# Mutating a minibinder against a bacterial tetratricopeptide repeat protein

The target is a bacterial tetratricopeptide repeat protein.

Target sequence: MYLKLGDIASAEKTFKQALLANRDSYISMLELAEIFYLQQQIPAATQMYEQYVRTVGQKNQGARALWIGLRVARANADKMGMQVLVNQLRALFPESP

Starting binder: SSMSKSEVIRKARKLFRELLRILMIGDESALKKFEKKLKDFLSEDPKVKKAYEKAAKEVKKQFKAVGKSSSPEDIIDLLMQVLQRLLEKVAASS

The two are predicted to dock like this:
């Protein structure tokens, strides 16, 4: 899912309301994590991404979720977290079939 | 000449994995060599180049909206997002 230019604040409000209505909305958690990251609100992005991972499970992440996590880990200078996420991304993008 | 869908996916995945390595090492000289490899890849197929440029335009708009700079780290982030969108578009095409 891609955010349109100028719609970030509206998207944030929408996903915050969806998460208030359903505390287990992992879709809303992930979207908010990316929005907070794009706004340079790194502690909020970190908290929301960690909640997403707790909800879906570490090994049940798709490529986009892993990429969001990698960007958040890099923003926190979390070298070990980055290595784990890079390894998971590499497994999803194998060099040959 | 053009590339097959599977060849485009294979080469784009290789570039994606190389960019991950550059991110982990933080090697700016490797990034310049990567940009040349990316340019060569895009020159192999006009349809792939057009799809890449469309994805790049979309990602750059998002970066401007949130005040992202042109630092090496932001350039790598941009390239990763563009390659991911390219892979998604190619996988969805017939």
């Amino acid at each position: 899912m891609y955010l349109k230019l100028g719609d970030i604040a509206s998207a944030e409000k929408t996903f915050k309301q969806a998460l208030l209505a359903n505390r287990d909305s992992y879709i809303s958690m992930l979207e908010l994590a990316e929005i907070f990251y794009l706004q340079q609100q790194i502690p909020a992005a970190t908290q929301m991404y960690e909640q997403y991972v707790r909800t879906v499970g570490q090994k049940n992440q798709g490529a986009r979720a892993l990429w969001i996590g990698l960007r958040v880990a890099r923003a926190n200078a979390d070298k070990m977290g980055m290595q784990v996420l890079v390894n998971q991304l590499r497994a999803l993008f194998p060099e040959s079939p | 000449s053009s590339m097959s869908k599977s060849e485009v996916i294979r080469k784009a995945r290789k570039l994606f994995r190389e960019l991950l390595r550059i991110l982990m090492i933080g090697d700016e000289s490797a990034l310049k060599k990567f940009e040349k490899k990316l340019k060569d890849f895009l020159s192999e197929d006009p349809k792939v180049k057009k799809a890449y440029e469309k994805a790049a335009k979309e990602v750059k708009k998002q970066f401007k909206a949130v005040g992202k700079s042109s630092s090496p780290e932001d350039i790598i982030d941009l390239l990763m997002q563009v390659l991911q969108r390219l892979l998604e578009k190619v996988a969805a095409s017939s």

All structures here are computed models, and all binding outcomes are predictions drawn from them rather than measurements.

## Round 1: F16->Y + K68->E + E88->S

How do these mutations affect the bound state?

They are predicted to destabilise it, so the starting design remains the current lead. Beforehand, binder F16 in helix 1 rests against target F93, loop residue K68 hydrogen-bonds to target Y37, and E88 in helix 4 has no lasting partner. The mutant cannot be placed reliably on the target, and no single mutation can be blamed.

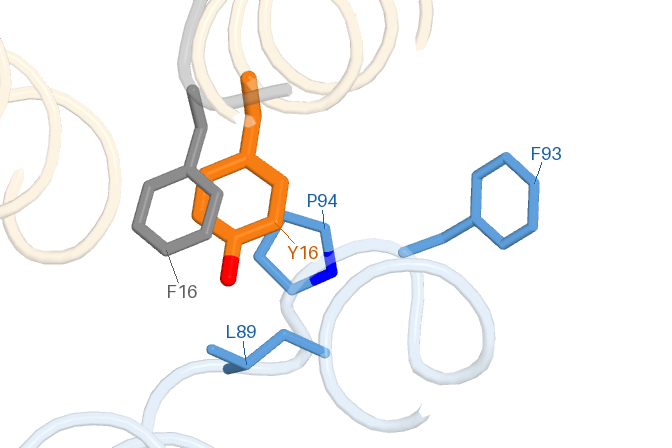
F16->Y, with the old side chain gray, the new one orange, and target L89, F93 and P94 blue. Only one of the repeated predictions is pictured each time, with dashes for its possible hydrogen bonds; the text counts only contacts that most of the models share.

## Round 2: R85->M

True or false: with R85->M, the binder no longer binds as well as the current lead?

False; predicted binding is about the same, and the mutation is not kept. Binder R85 in helix 4 only grazes target Y2, and methionine finds no regular partner. Binder L23 and E73 lose their polar links to target R74 at no apparent cost.

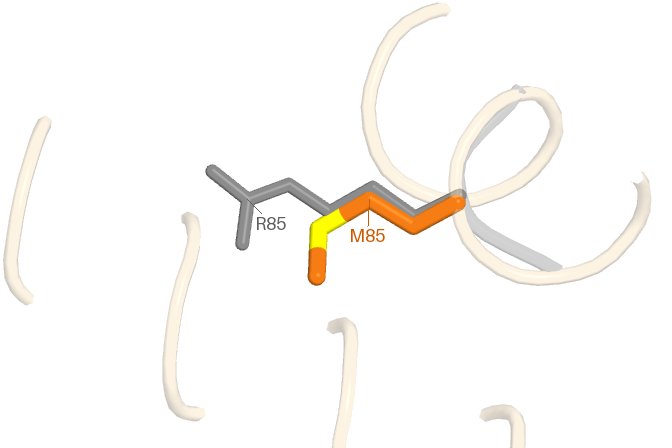
R85->M, with the old binder overlaid on the new pose and no target residue close enough to draw.

## Round 3: S70->P

Is S70->P favourable or unfavourable for binding?

Neither; it looks neutral in the model, and the current lead stands. Proline restricts the backbone, but this binder loop seems to tolerate it, and neither residue stays in contact with the target.

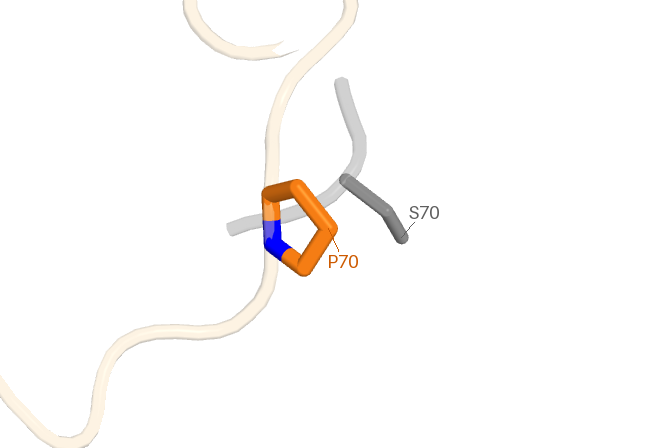
S70->P, with no target residue near enough to show.

## Round 4: R17->F

Which direction does binding move with R17->F?

Downward, by prediction, so arginine stays. Binder R17 in helix 1 hydrogen-bonds to the backbone of target R90 and F93 and forms a salt bridge with target E95. Phenylalanine can do neither, a plausible reason for the decline, though the mutant has no dependable pose to inspect.

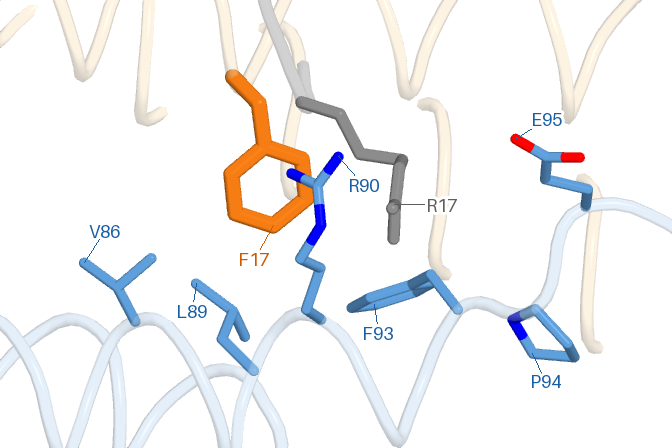
R17->F beside target R90, F93 and E95.

## Round 5: R13->S

Does R13->S make the binder bind better?

No, predicted binding stays about the same, and R13 is retained. This helix 1 arginine lies against target F93 and P94. Serine reaches only F93, suggesting that the P94 contact is dispensable in this design.

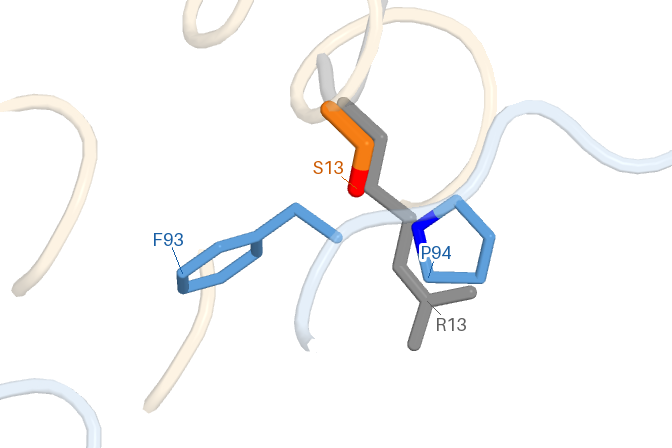
R13->S beside target F93 and P94.

## Round 6: Q84->R

Would you expect Q84->R to help the binder engage the target?

No, it is predicted to hinder engagement and is dropped. Binder Q84 in helix 4 brushes target A63, R64 and W67. A longer, positive side chain might crowd this spot or repel R64, but the mutant's placement is too uncertain to tell.

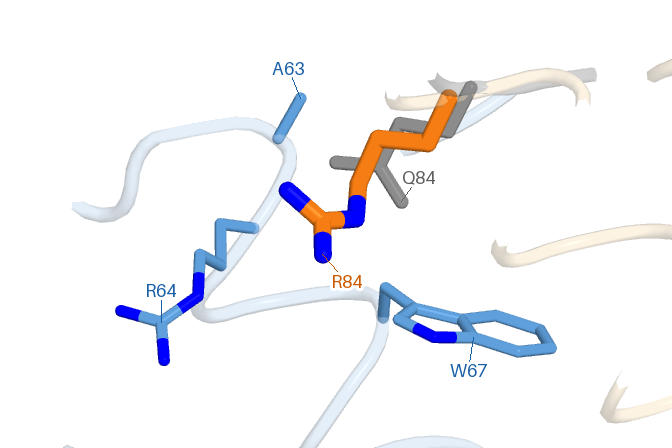
Q84->R beside target A63, R64 and W67.

## Round 7: L23->V

What does L23->V do to the bound state?

It stabilises the modelled complex and gives a new current lead. Binder L23 in helix 1 touches target L70 and R74, and its backbone hydrogen-bonds to R74. Valine instead sits against target W67 and L70. The shorter, branched side chain may fit this hydrophobic patch more snugly.

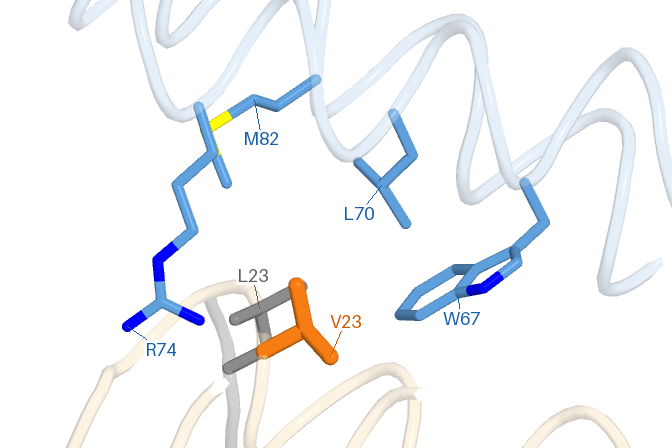
L23->V among target W67, L70, R74 and M82.

## Round 8: L20->F + V23->E + M24->E

Is it true that this mutant binds less well than the current lead?

True; it is predicted to bind far less well and is discarded. In helix 1, binder L20 meets target L89, V23 meets target W67 and L70, and M24 meets target M82, Q83 and V86. No trustworthy pose emerges for the mutant. Burying two carboxylates on this largely hydrophobic surface is probably costly, and phenylalanine may be too bulky, but their effects cannot be separated.

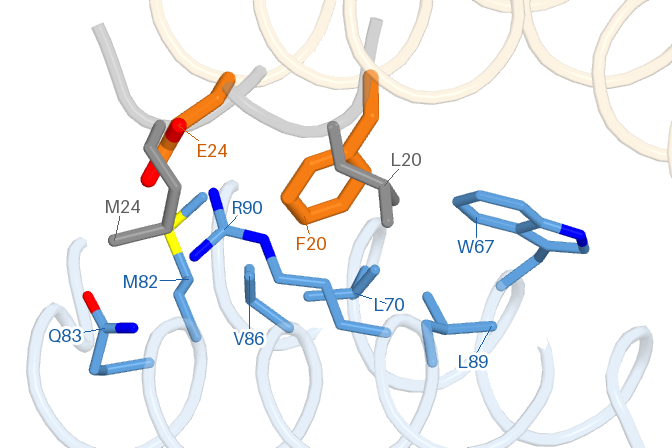
L20->F + M24->E near target W67, L70, M82, Q83, V86 and L89.

## Round 9: R17->M

Does R17->M count as favourable or unfavourable for binding?

Unfavourable, in the prediction, so it is set aside. Methionine still leans on target R90, but gives up arginine's hydrogen bonds to the target backbone and its contact with target E95. Binder V23 also leaves target L70. Nonpolar contact alone appears insufficient at position 17.

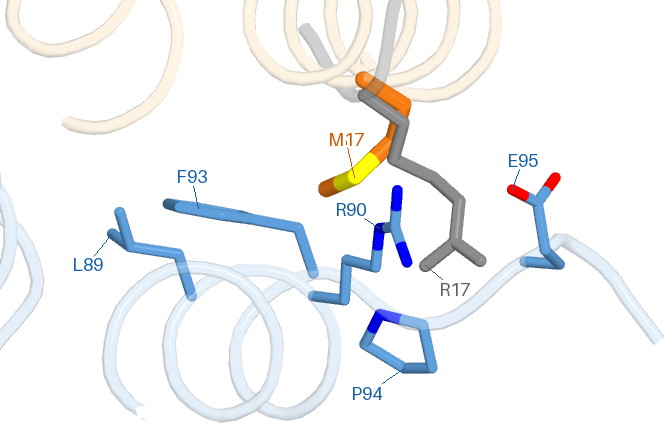
R17->M beside target R90, F93 and E95.

## Round 10: R17->H

Which way does binding go with R17->H?

Upward in the model, and H17 joins V23 in the current lead. Histidine keeps the contacts with target R90 and E95 and the hydrogen bond to the target F93 backbone, and adds a hydrogen bond to E95. Being mostly uncharged, it probably also eases repulsion from R90 while supplying the polar bonds that phenylalanine and methionine cannot.

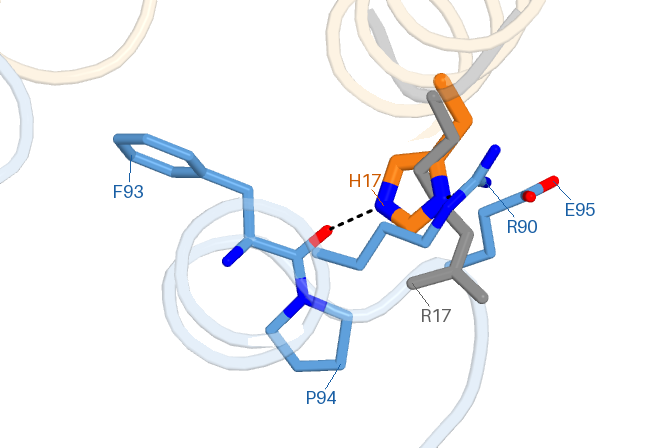
R17->H beside target R90, F93, P94 and E95.

## Round 11: Q81->E

Does Q81->E improve binding?

No, computed binding is worse, and the current lead is unchanged. Binder Q81 in helix 4 skims target E34, W67 and R71. Glutamate forms a salt bridge with R71 but sits near the negative E34. Binder V23 and D77 also leave target W67, with D77 bonding to target Y37 instead. In this setting, the costs may outweigh the new bridge.

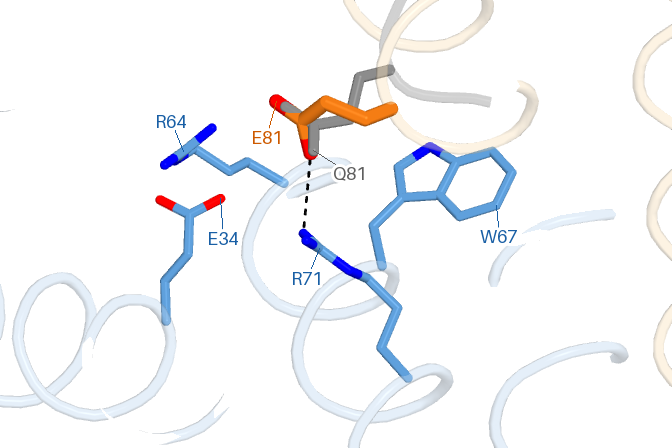
Q81->E among target E34, R64, W67 and R71.

## Round 12: Q62->F

Should Q62->F help engagement?

No, it is predicted to hinder it severely and is not carried forward. Binder Q62 in helix 3 nestles against target Y2, L3 and L38, whereas phenylalanine hardly reaches L3. Binder V23 also loses target W67, and binder Q84 loses target A63. A rigid ring seems a poor substitute for a flexible, polar-tipped chain here.

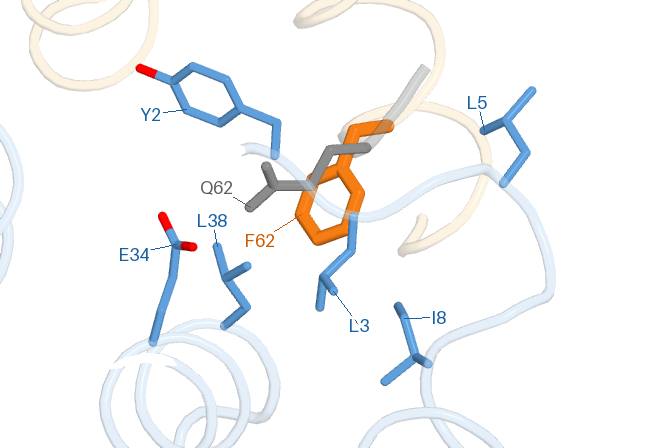
Q62->F near target Y2, L3, E34 and L38.

## Round 13: E58->N

How would you characterise the impact of E58->N on the bound state?

The modelled bound state is destabilised, so E58 stays. Neither residue at this helix 3 position holds a target contact, leaving the result without a direct explanation. The effect may be indirect: binder V23 and D77 again leave target W67, and D77 bonds to target Y37.

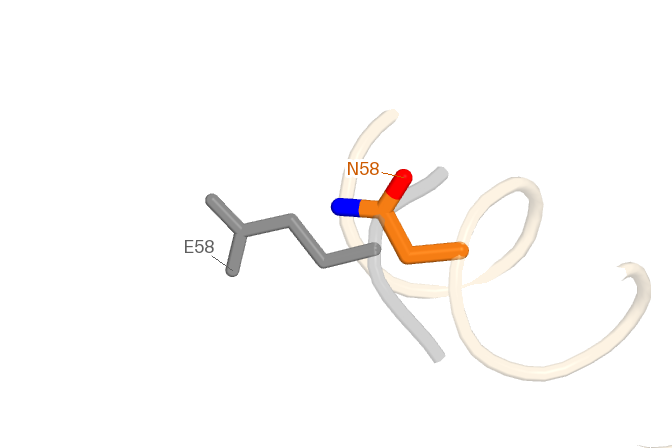
E58->N, with no target residue within drawing range.

## Round 14: Q81->H

True or false: Q81->H leaves binding weaker than in the current lead?

True, as predicted, and the mutation is dropped. Histidine settles against target Y2, in place of glutamine's faint contacts with target E34, W67 and R71. The contacts do not reveal why this exchange hurts.

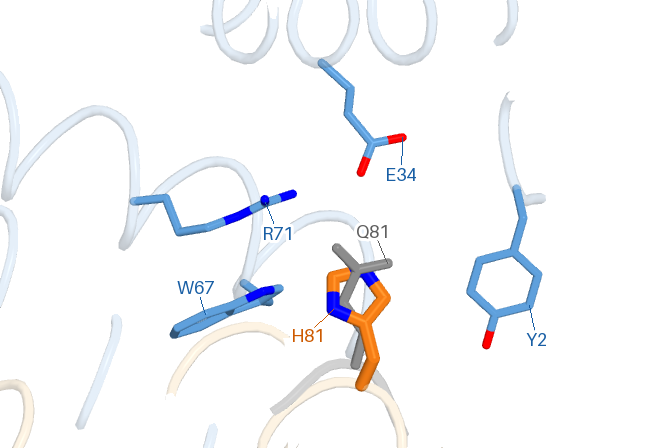
Q81->H among target Y2, E34, W67 and R71.

## Round 15: F16->Y + Q62->K

Is this pair favourable or unfavourable for binding?

Favourable, by prediction, and both enter the current lead. Binder Y16 keeps phenylalanine's contacts with target L89 and F93 and adds a hydrogen bond to the L89 backbone. Binder K62 gives up target Y2 and L38, retains L3, and forms a salt bridge with target E34, though the positive target R64 is close. Binder Q84 gains a hydrogen bond to the backbone of target A63. Either mutation, or both, could account for the gain.

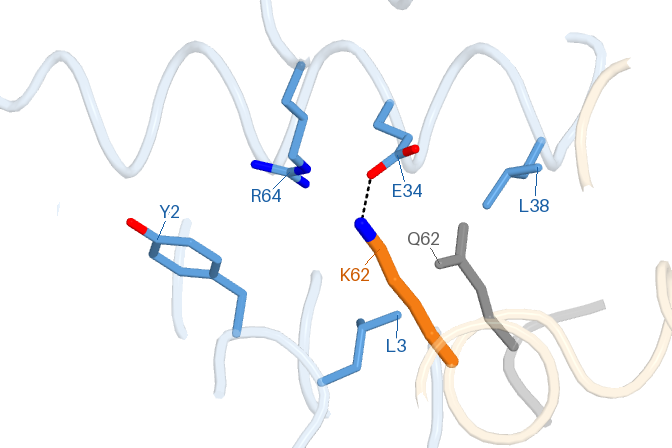
Q62->K among target Y2, L3, E34, L38 and R64.

## Round 16: M24->V + K68->V

In which direction does this pair move binding?

Predicted binding moves downward, and neither is kept. Binder M24 spans target M82, Q83 and V86, while valine reaches only V86, which binder L20 now loses. Binder Q81 gains a hydrogen bond to target E34. Loop position 68 has no persistent partner either way, so lost reach at 24 is the likelier cause, though it is not tested alone.

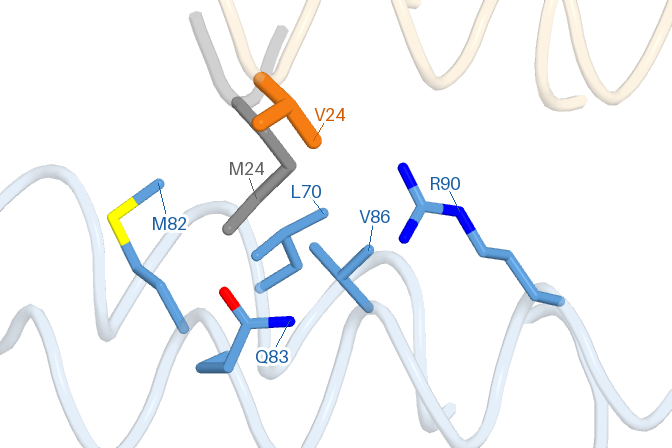
M24->V near target M82, Q83 and V86.

## Round 17: L19->A

Does the binder bind better with L19->A?

No, it is predicted to bind far worse, so leucine stays. Neither residue at this helix 1 position steadily touches the target. Yet binder R13 loses target F93 and P94, and binder L20 loses target V86, while binder V23 picks up target L70 and R74. Leucine may support the binder's own fold, holding the helix in position.

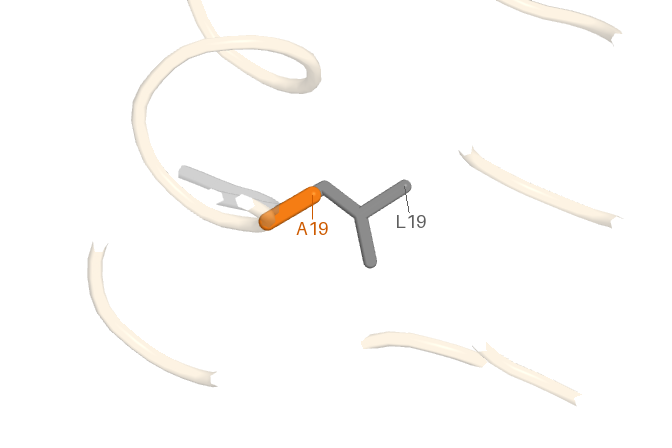
L19->A, with no target residue close enough to appear.

## Round 18: R13->M

Would you expect R13->M to aid engagement?

No, the model indicates that it hinders engagement, and R13 remains. In the current lead, arginine touches target F93 and P94 and hydrogen-bonds to the P94 backbone; methionine keeps only F93. That bond is not seen in the starting design, which may explain why serine is tolerated in round 5.

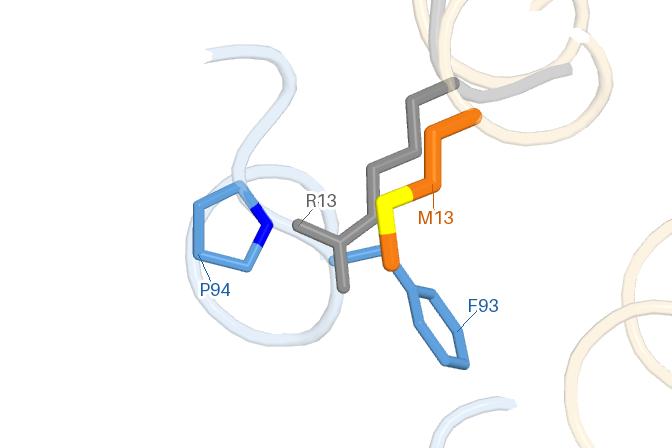
R13->M beside target F93 and P94.

## Round 19: S2->N + R21->D + Q81->E

What is the impact of these mutations on the bound state?

It is predicted to be stabilised, and all three are kept. Binder loop position 2 has no regular target contact before or after. Binder R21 in helix 1 only brushes target R90, whereas D21 forms a salt bridge with it. Binder E81 again bridges to target R71 near target E34, and now also lies against target W67.

Elsewhere, binder H17 gains hydrogen bonds to target R90 and E95, and binder V23 shifts from target W67 to L70. Binder Y16 and D77 lose hydrogen bonds to target L89 and W67, respectively. Since Q81->E alone fares worse in an earlier lead, the charge reversal at 21 is an attractive explanation, but no variant isolates it.

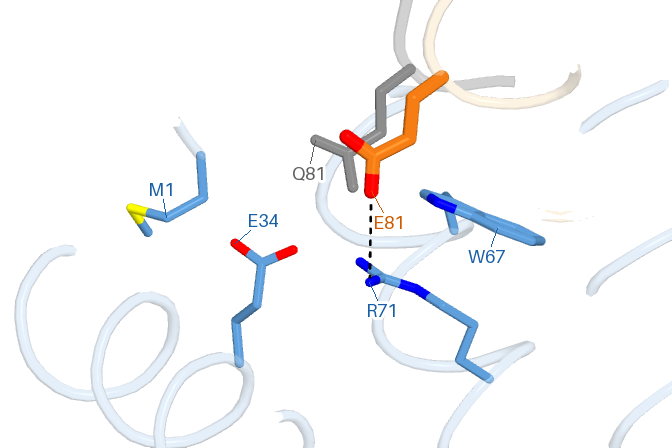
Q81->E among target M1, E34, W67 and R71.

## What this target wants from a binder

The best design overall comes from round 19 and is predicted to bind far better than the start. It carries S2->N + F16->Y + R17->H + R21->D + L23->V + Q62->K + Q81->E.

Final binder: SNMSKSEVIRKARKLYHELLDIVMIGDESALKKFEKKLKDFLSEDPKVKKAYEKAAKEVKKKFKAVGKSSSPEDIIDLLMEVLQRLLEKVAASS

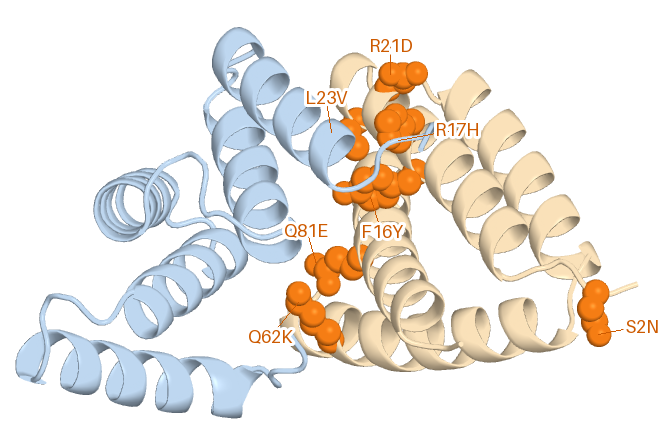
The whole final complex, with the target pale blue, the binder pale orange, and side chains that differ from the start as orange spheres.

The predictions favour a hydrophobic face on binder helix 1: an aromatic ring at 16 for target F93, leucine at 20 for target V86 and L89, compact valine at 23 for target L70, and long methionine at 24 for target M82, Q83 and V86. From helix 4, binder D77 and M80 cover target W67, and binder L87 meets target F93.

Around this face, they favour matched polar groups. Histidine at 17 hydrogen-bonds to target R90, F93 and E95, and arginine at 13 reaches the backbone of target P94. Salt bridges join binder D21 to target R90, binder K62 to target E34, binder E81 to target R71, and binder E73 and D77 to target R74. Binder Y16, D21, K62 and E81 are favoured only as parts of combinations.

The predictions argue against nonpolar residues at binder position 17, methionine at 13, phenylalanine at 62, histidine at 81 and arginine at 84. Combined mutations also cast doubt on placing acids in the hydrophobic face or shortening M24. Binder L19 and E58 are best retained, even though neither steadily touches the target.